A nanobody against archaeal Gar1, mutation by mutation

The surface covered by this nanobody ran from a short helix, across neighbouring strands, to an adjoining loop. It belonged to Gar1, an archaeal H/ACA RNA-protein complex protein. All structures and changes in binding came from computation, not from experiment.

The target sequence: MKIGKIISCPGNEIVASLRLSEKSLDIKTAKKLYGKPVFKNSKSRSAIGKISNVIGRVDEPYLVITQPKGKKISLQYKNELINKSIYVKWSEK

The starting nanobody: QVQLVESGGGLVQPGRSLRLSCAASGYSGFFFNMAWYRQAPGKQRELVASINLLDRTNYADSVKGRFTISRDNGKNTVYLQMNSLKPEDTAVYYCNVFGYPYWGQGTQVTVSS

Numbering ran sequentially along each chain, without an antibody scheme. Each mutant was made from the current lead, at first the starting nanobody, and compared with it.

L54Q, in the binder's CDR2, was a poorer predicted binder. The leucine had rested against Gar1's Lys31 and Tyr34, whereas glutamine kept only Tyr34. A nonpolar side chain probably suited the lysine's hydrocarbon stem better.

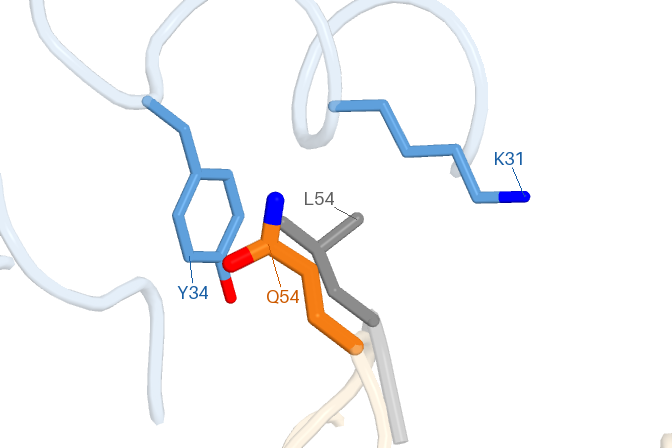
L54Q beside Gar1's Lys31 and Tyr34, with the old side chain gray, the new one orange and target residues blue. Throughout, dashed lines are the polar contacts of just the one model drawn; a bond that most other predictions lack is treated as absent in the text.

N33Q+R56K outperformed the current lead in silico and replaced it. In CDR1, Gln33 stayed against target Ile55 but traded a hydrogen bond to the Gly56 backbone for one to Asn53. In CDR2, Arg56 had only grazed Gar1's Ser52, and lysine made no lasting contact. Other contacts were lost, leaving the gain unexplained and neither mutation with individual credit.

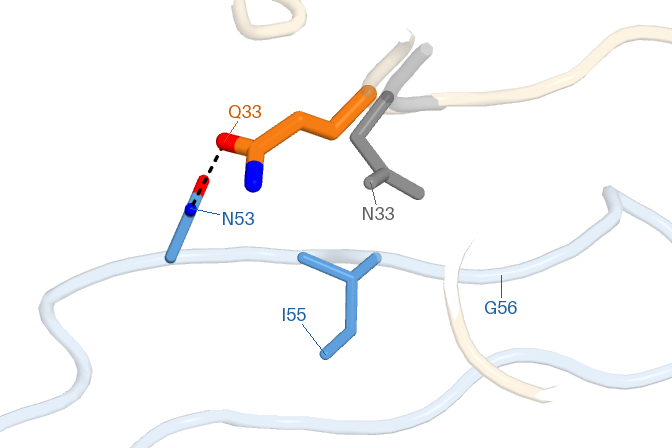
N33Q with target Asn53, Ile55 and Gly56.

F32L+F98G was predicted to destabilize the complex. In CDR1, Leu32 stayed on Gar1's Val54 to Val58 stretch and gained Pro61, but lost Leu25, Ile27 and Ala30. In CDR3, Gly98 formed a backbone hydrogen bond with target Gly56 while surrendering the ring's contacts with Val15, Ile55 and Tyr62. Either loss of nonpolar surface might have mattered.

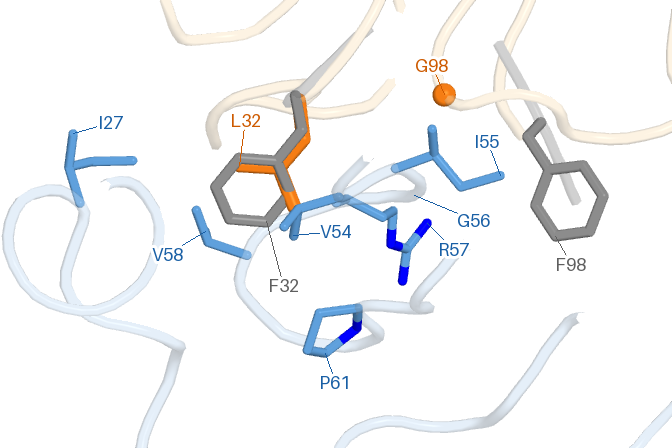
F32L+F98G with target Ile27, Val54 to Val58, and Pro61.

G29D+L54R was expected to be a much weaker binder, and could not be placed reliably on the target. Gly29 in CDR1 had brushed Gar1's Val58. Aspartate may have strained that loop, or Arg54 may have been repelled by target Lys31; the effects could not be separated.

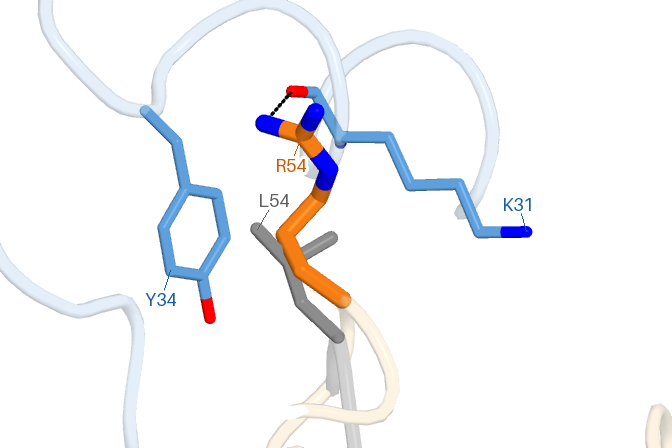
L54R with target Lys31 and Tyr34.

F32I+L53N underperformed badly in silico, again without a trustworthy model of the complex. Leu53 in CDR2 had covered Gar1's Ile27, Ala30, Lys31 and Tyr34. Polar asparagine there, or a beta-branched isoleucine replacing Phe32 between helix and strand, could have spoiled the fit.

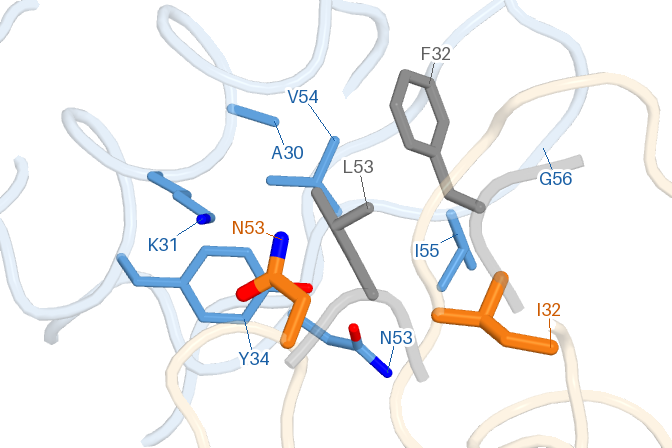
F32I+L53N with target Ala30, Lys31, Tyr34 and Asn53 to Gly56.

F32L alone was a better predicted binder and became the current lead. Leucine gave up Gar1's Leu25, Ile27, Ala30 and Arg57, but held Val54, Ile55 and Val58, and now lay against Gly56, keeping their backbone hydrogen bond. The binder's Val97 and Tyr100 regained target Gly56 and Arg57, respectively. The smaller side chain perhaps let CDR3 settle closer, and the result implicated F98G in the earlier pair.

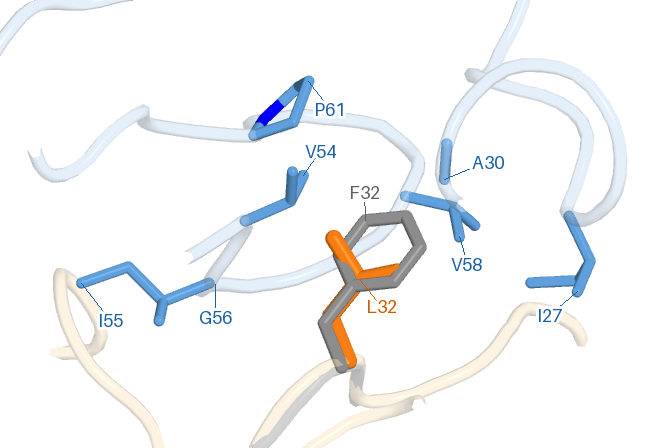
F32L with target Ile27, Ala30, Val54 to Gly56, Val58 and Pro61.

Q33N, a reversion, was predicted to stabilize the complex and was carried forward with Leu32 and Lys56. Asparagine kept Gar1's Ile55 and swapped the Asn53 hydrogen bond back for the one to the Gly56 backbone. The shorter amide apparently had the better reach for that backbone.

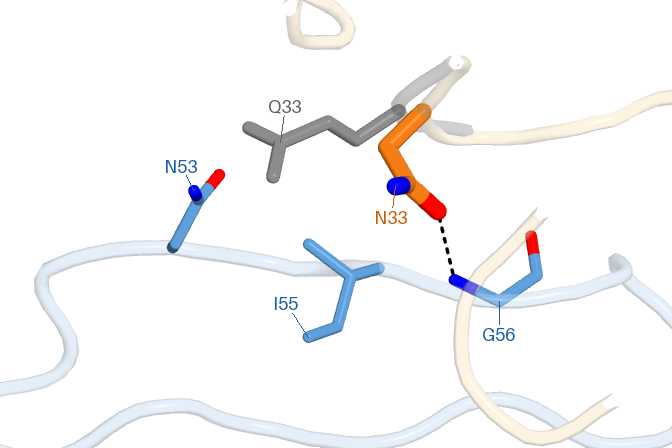
Q33N with target Asn53, Ile55 and Gly56.

With N33E, the mutant was expected to bind more weakly. Like glutamine, glutamate touched Gar1's Ile55 and bonded to Asn53 instead of Gly56, supporting the value of the bond to the backbone.

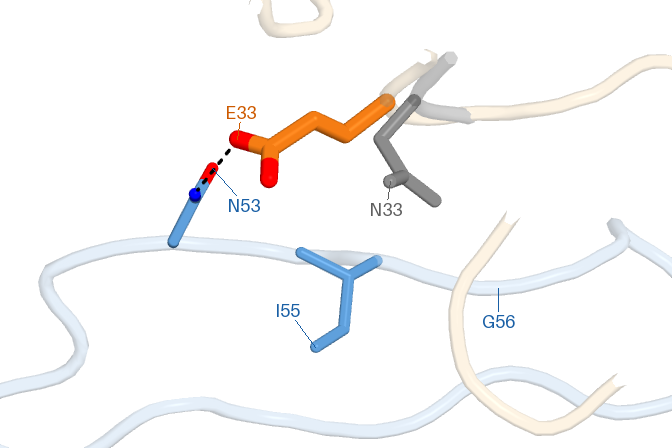
N33E with target Asn53, Ile55 and Gly56.

L53D was a far poorer predicted binder, with no dependable binding arrangement. Leucine had lain along the target helix, where a carboxylate beside Ile27 and Ala30 was presumably costly, even with Lys31 nearby.

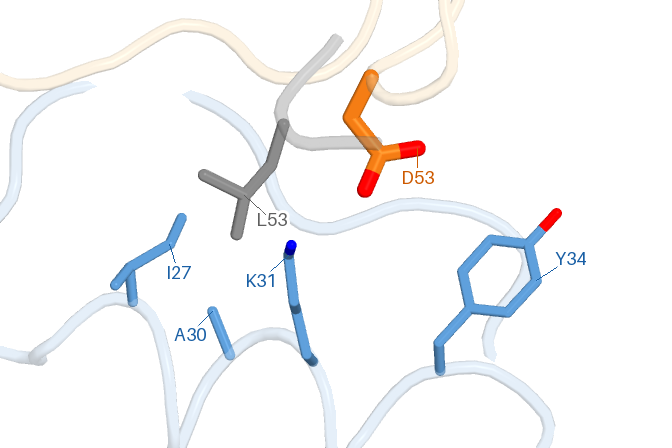
L53D with target Ile27, Ala30, Lys31 and Tyr34.

F30N+Y100K was predicted to destabilize the complex severely. In CDR1, Asn30 kept the backbone hydrogen bond with Gar1's Val58 but lost the ring's packing against Ile27 and Val58. In CDR3, Lys100 left target Arg57 for a salt bridge with Glu60, while the binder's Phe98 slipped off Val15 and Tyr62. The new charge pair seemingly could not offset these losses.

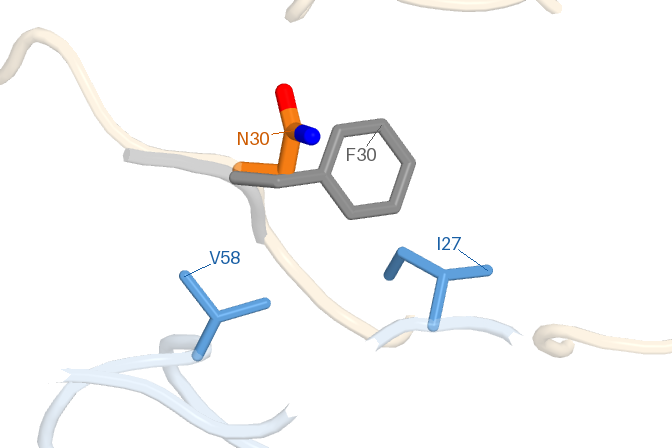
F30N with target Ile27 and Val58.

Y27S, in CDR1, underperformed by a wide margin in silico. The tyrosine had leaned on Gar1's Arg57 and Asp59 and hydrogen-bonded to Asp59 and the Val58 backbone. Serine kept a hydroxyl but no persistent contact, probably for lack of reach.

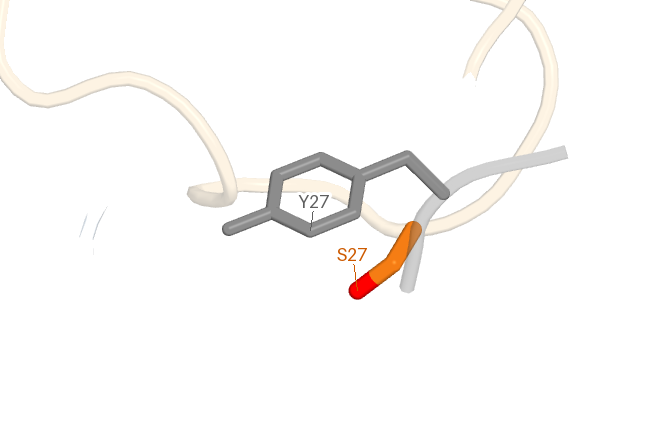
Y27S, with the old binder overlaid on the new pose and no target residue near enough to draw.

Y100Q left predicted binding essentially unchanged, and the current lead stayed. Tyrosine had rested against Gar1's Arg57, which glutamine only skimmed, so that contact seemed to contribute little.

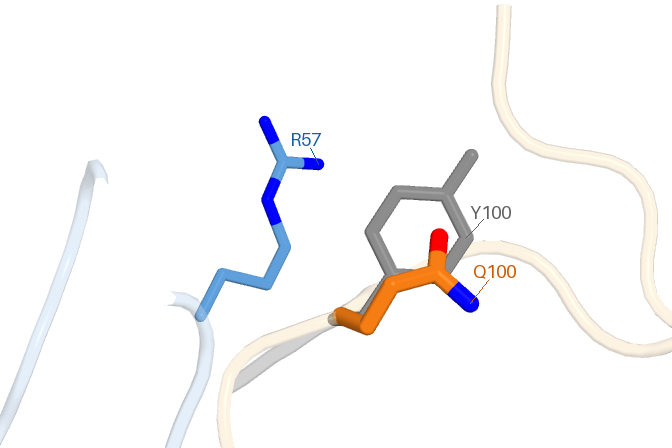
Y100Q with target Arg57.

Y27D was expected to be a far weaker binder. Aspartate held none of the tyrosine's contacts, and the binder's Phe30 shifted from target Ile27 and Val58 to Arg57. An acid might have complemented Arg57, but this one was probably too short and faced possible repulsion from Asp59.

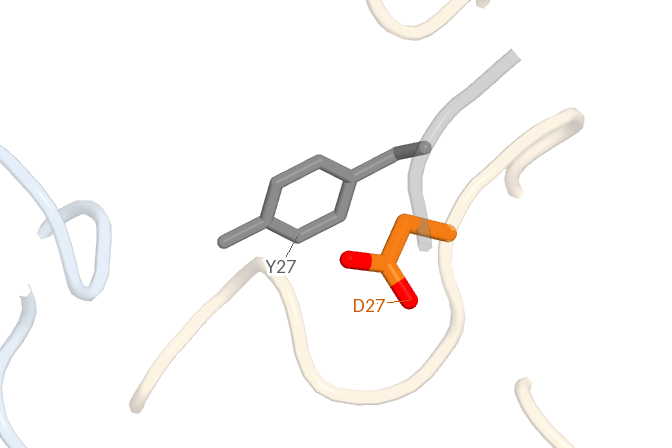
Y27D, with the old binder superimposed on the new pose and no target residue within drawing range.

F98I was a much poorer predicted binder. Isoleucine retained Gar1's Ile55 but lost Val15 and Tyr62, and the binder's Tyr100 left Arg57. Hydrophobicity alone appeared insufficient without the ring's span and shape.

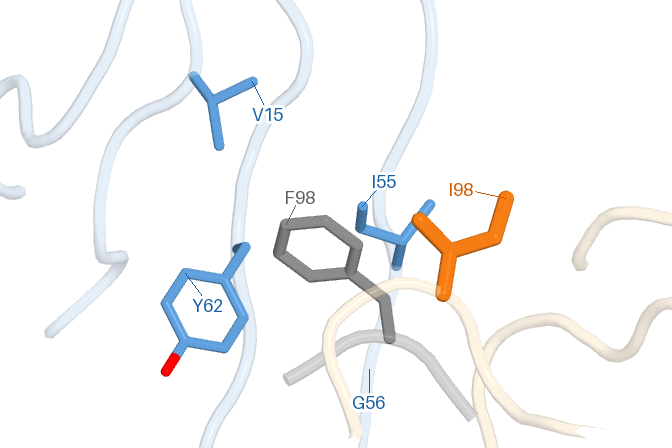
F98I with target Val15, Ile55, Gly56 and Tyr62.

F31Q, in CDR1, was predicted to destabilize the complex greatly. Glutamine still touched Gar1's Arg57, but the binder's Tyr27 lost its packing with Asp59 and its bond to the Val58 backbone. The ring may have offered the arginine a cation-pi partner while bracing CDR1.

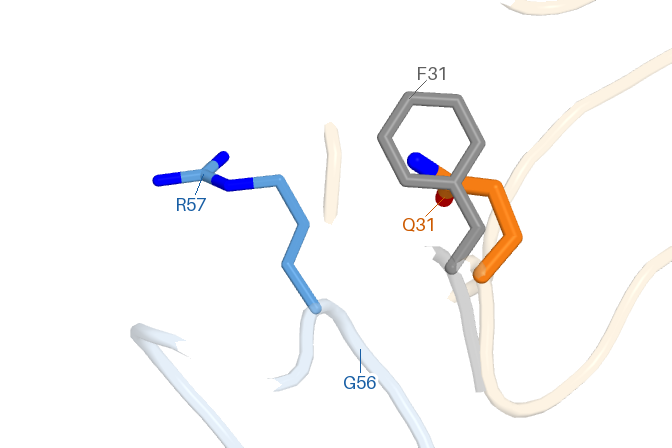
F31Q with target Gly56 and Arg57.

Y27N also underperformed heavily in silico. Asparagine maintained no contact with Gar1's Arg57, Val58 or Asp59. Since it was neutral, the loss of the long aromatic side chain seemed a likelier common cause at this position than charge.

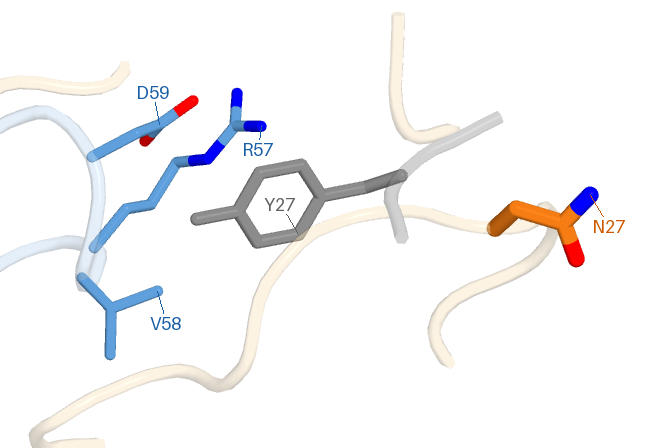
Y27N with target Arg57, Val58 and Asp59.

For L32F+N33Y, much weaker binding was expected. Phe32 recovered Gar1's Leu25, Ala30 and Arg57 but lost Pro61, while Tyr33 touched Ile55 without the hydrogen bond to Gly56. The binder's Val97 also left target Gly56, and Phe98 left Val15. Together, the rings may have crowded the interface.

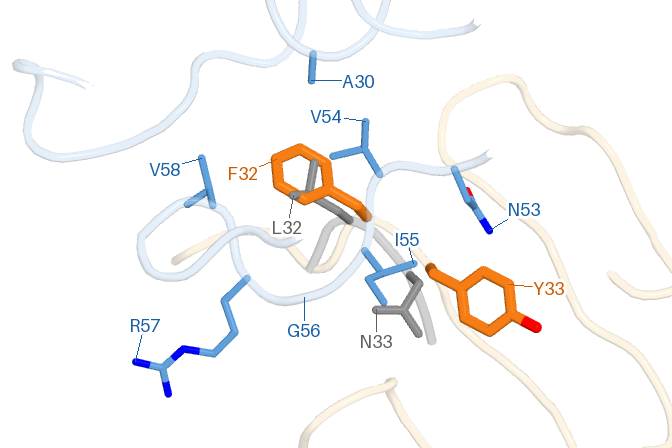
L32F+N33Y with target Ala30 and Asn53 to Val58.

L53I performed about as well in silico as the current lead, which was retained. Isoleucine lost Gar1's Ile27 but kept Ala30, Lys31 and Tyr34, suggesting that nonpolar character mattered more here than exact branching.

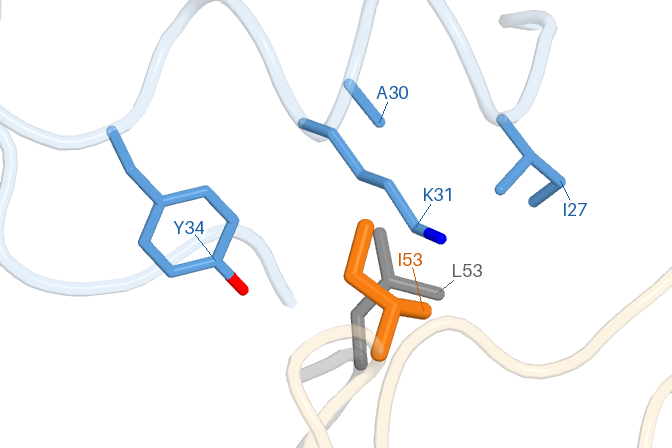
L53I with target Ile27, Ala30, Lys31 and Tyr34.

F98A was a poorer predicted binder. Alanine lost Gar1's Val15 and Tyr62 and scarcely reached Ile55 and Gly56. The binder's Tyr100 gained contact with target Gly56 and a hydrogen bond to the Glu60 backbone, which perhaps made the setback smaller than with isoleucine.

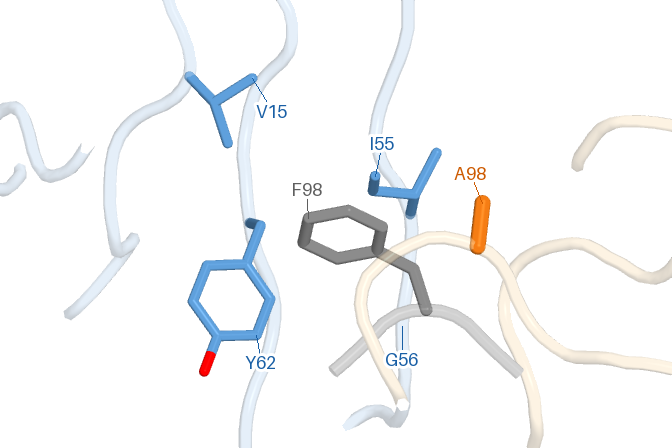
F98A with target Val15, Ile55, Gly56 and Tyr62.

The best design overall thus carried F32L+R56K. It was a far better predicted binder than the start, with a confidently modelled interface, although R56K was never tested alone.

The final sequence: QVQLVESGGGLVQPGRSLRLSCAASGYSGFFLNMAWYRQAPGKQRELVASINLLDKTNYADSVKGRFTISRDNGKNTVYLQMNSLKPEDTAVYYCNVFGYPYWGQGTQVTVSS

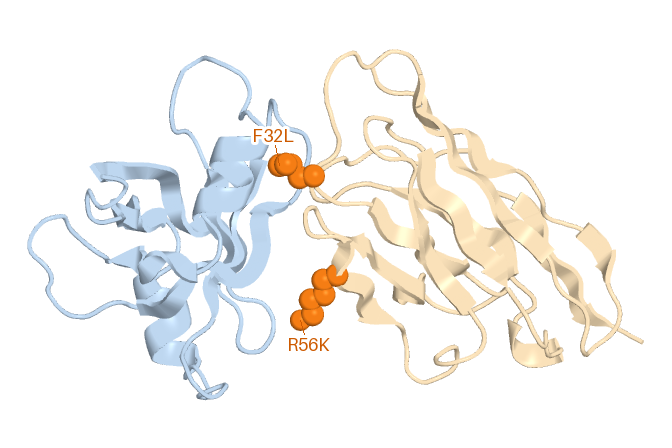
The final complex, with Gar1 pale blue, the nanobody pale orange and side chains differing from the start as orange spheres.

For this target, the predictions favored a CDR1 fitted closely to Gar1's Val54 to Asp59 stretch. That meant tyrosine at binder position 27 to reach Asp59, phenylalanine at 31 against Arg57, leucine at 32 among the nonpolar residues, and asparagine at 33 to bond with the Gly56 backbone. Phe30, changed only in a pair, was tentatively worth keeping too. Against the target helix, they favored leucine or isoleucine at binder position 53 and leucine at 54. In CDR3 they favored phenylalanine at 98, spanning Gar1's Val15, Ile55 and Tyr62, while position 100 tolerated glutamine. The changes to avoid were short polar residues at 27, glutamine at 31, longer side chains at 33, polar or charged groups at 53 and 54, and loss of the ring at 98.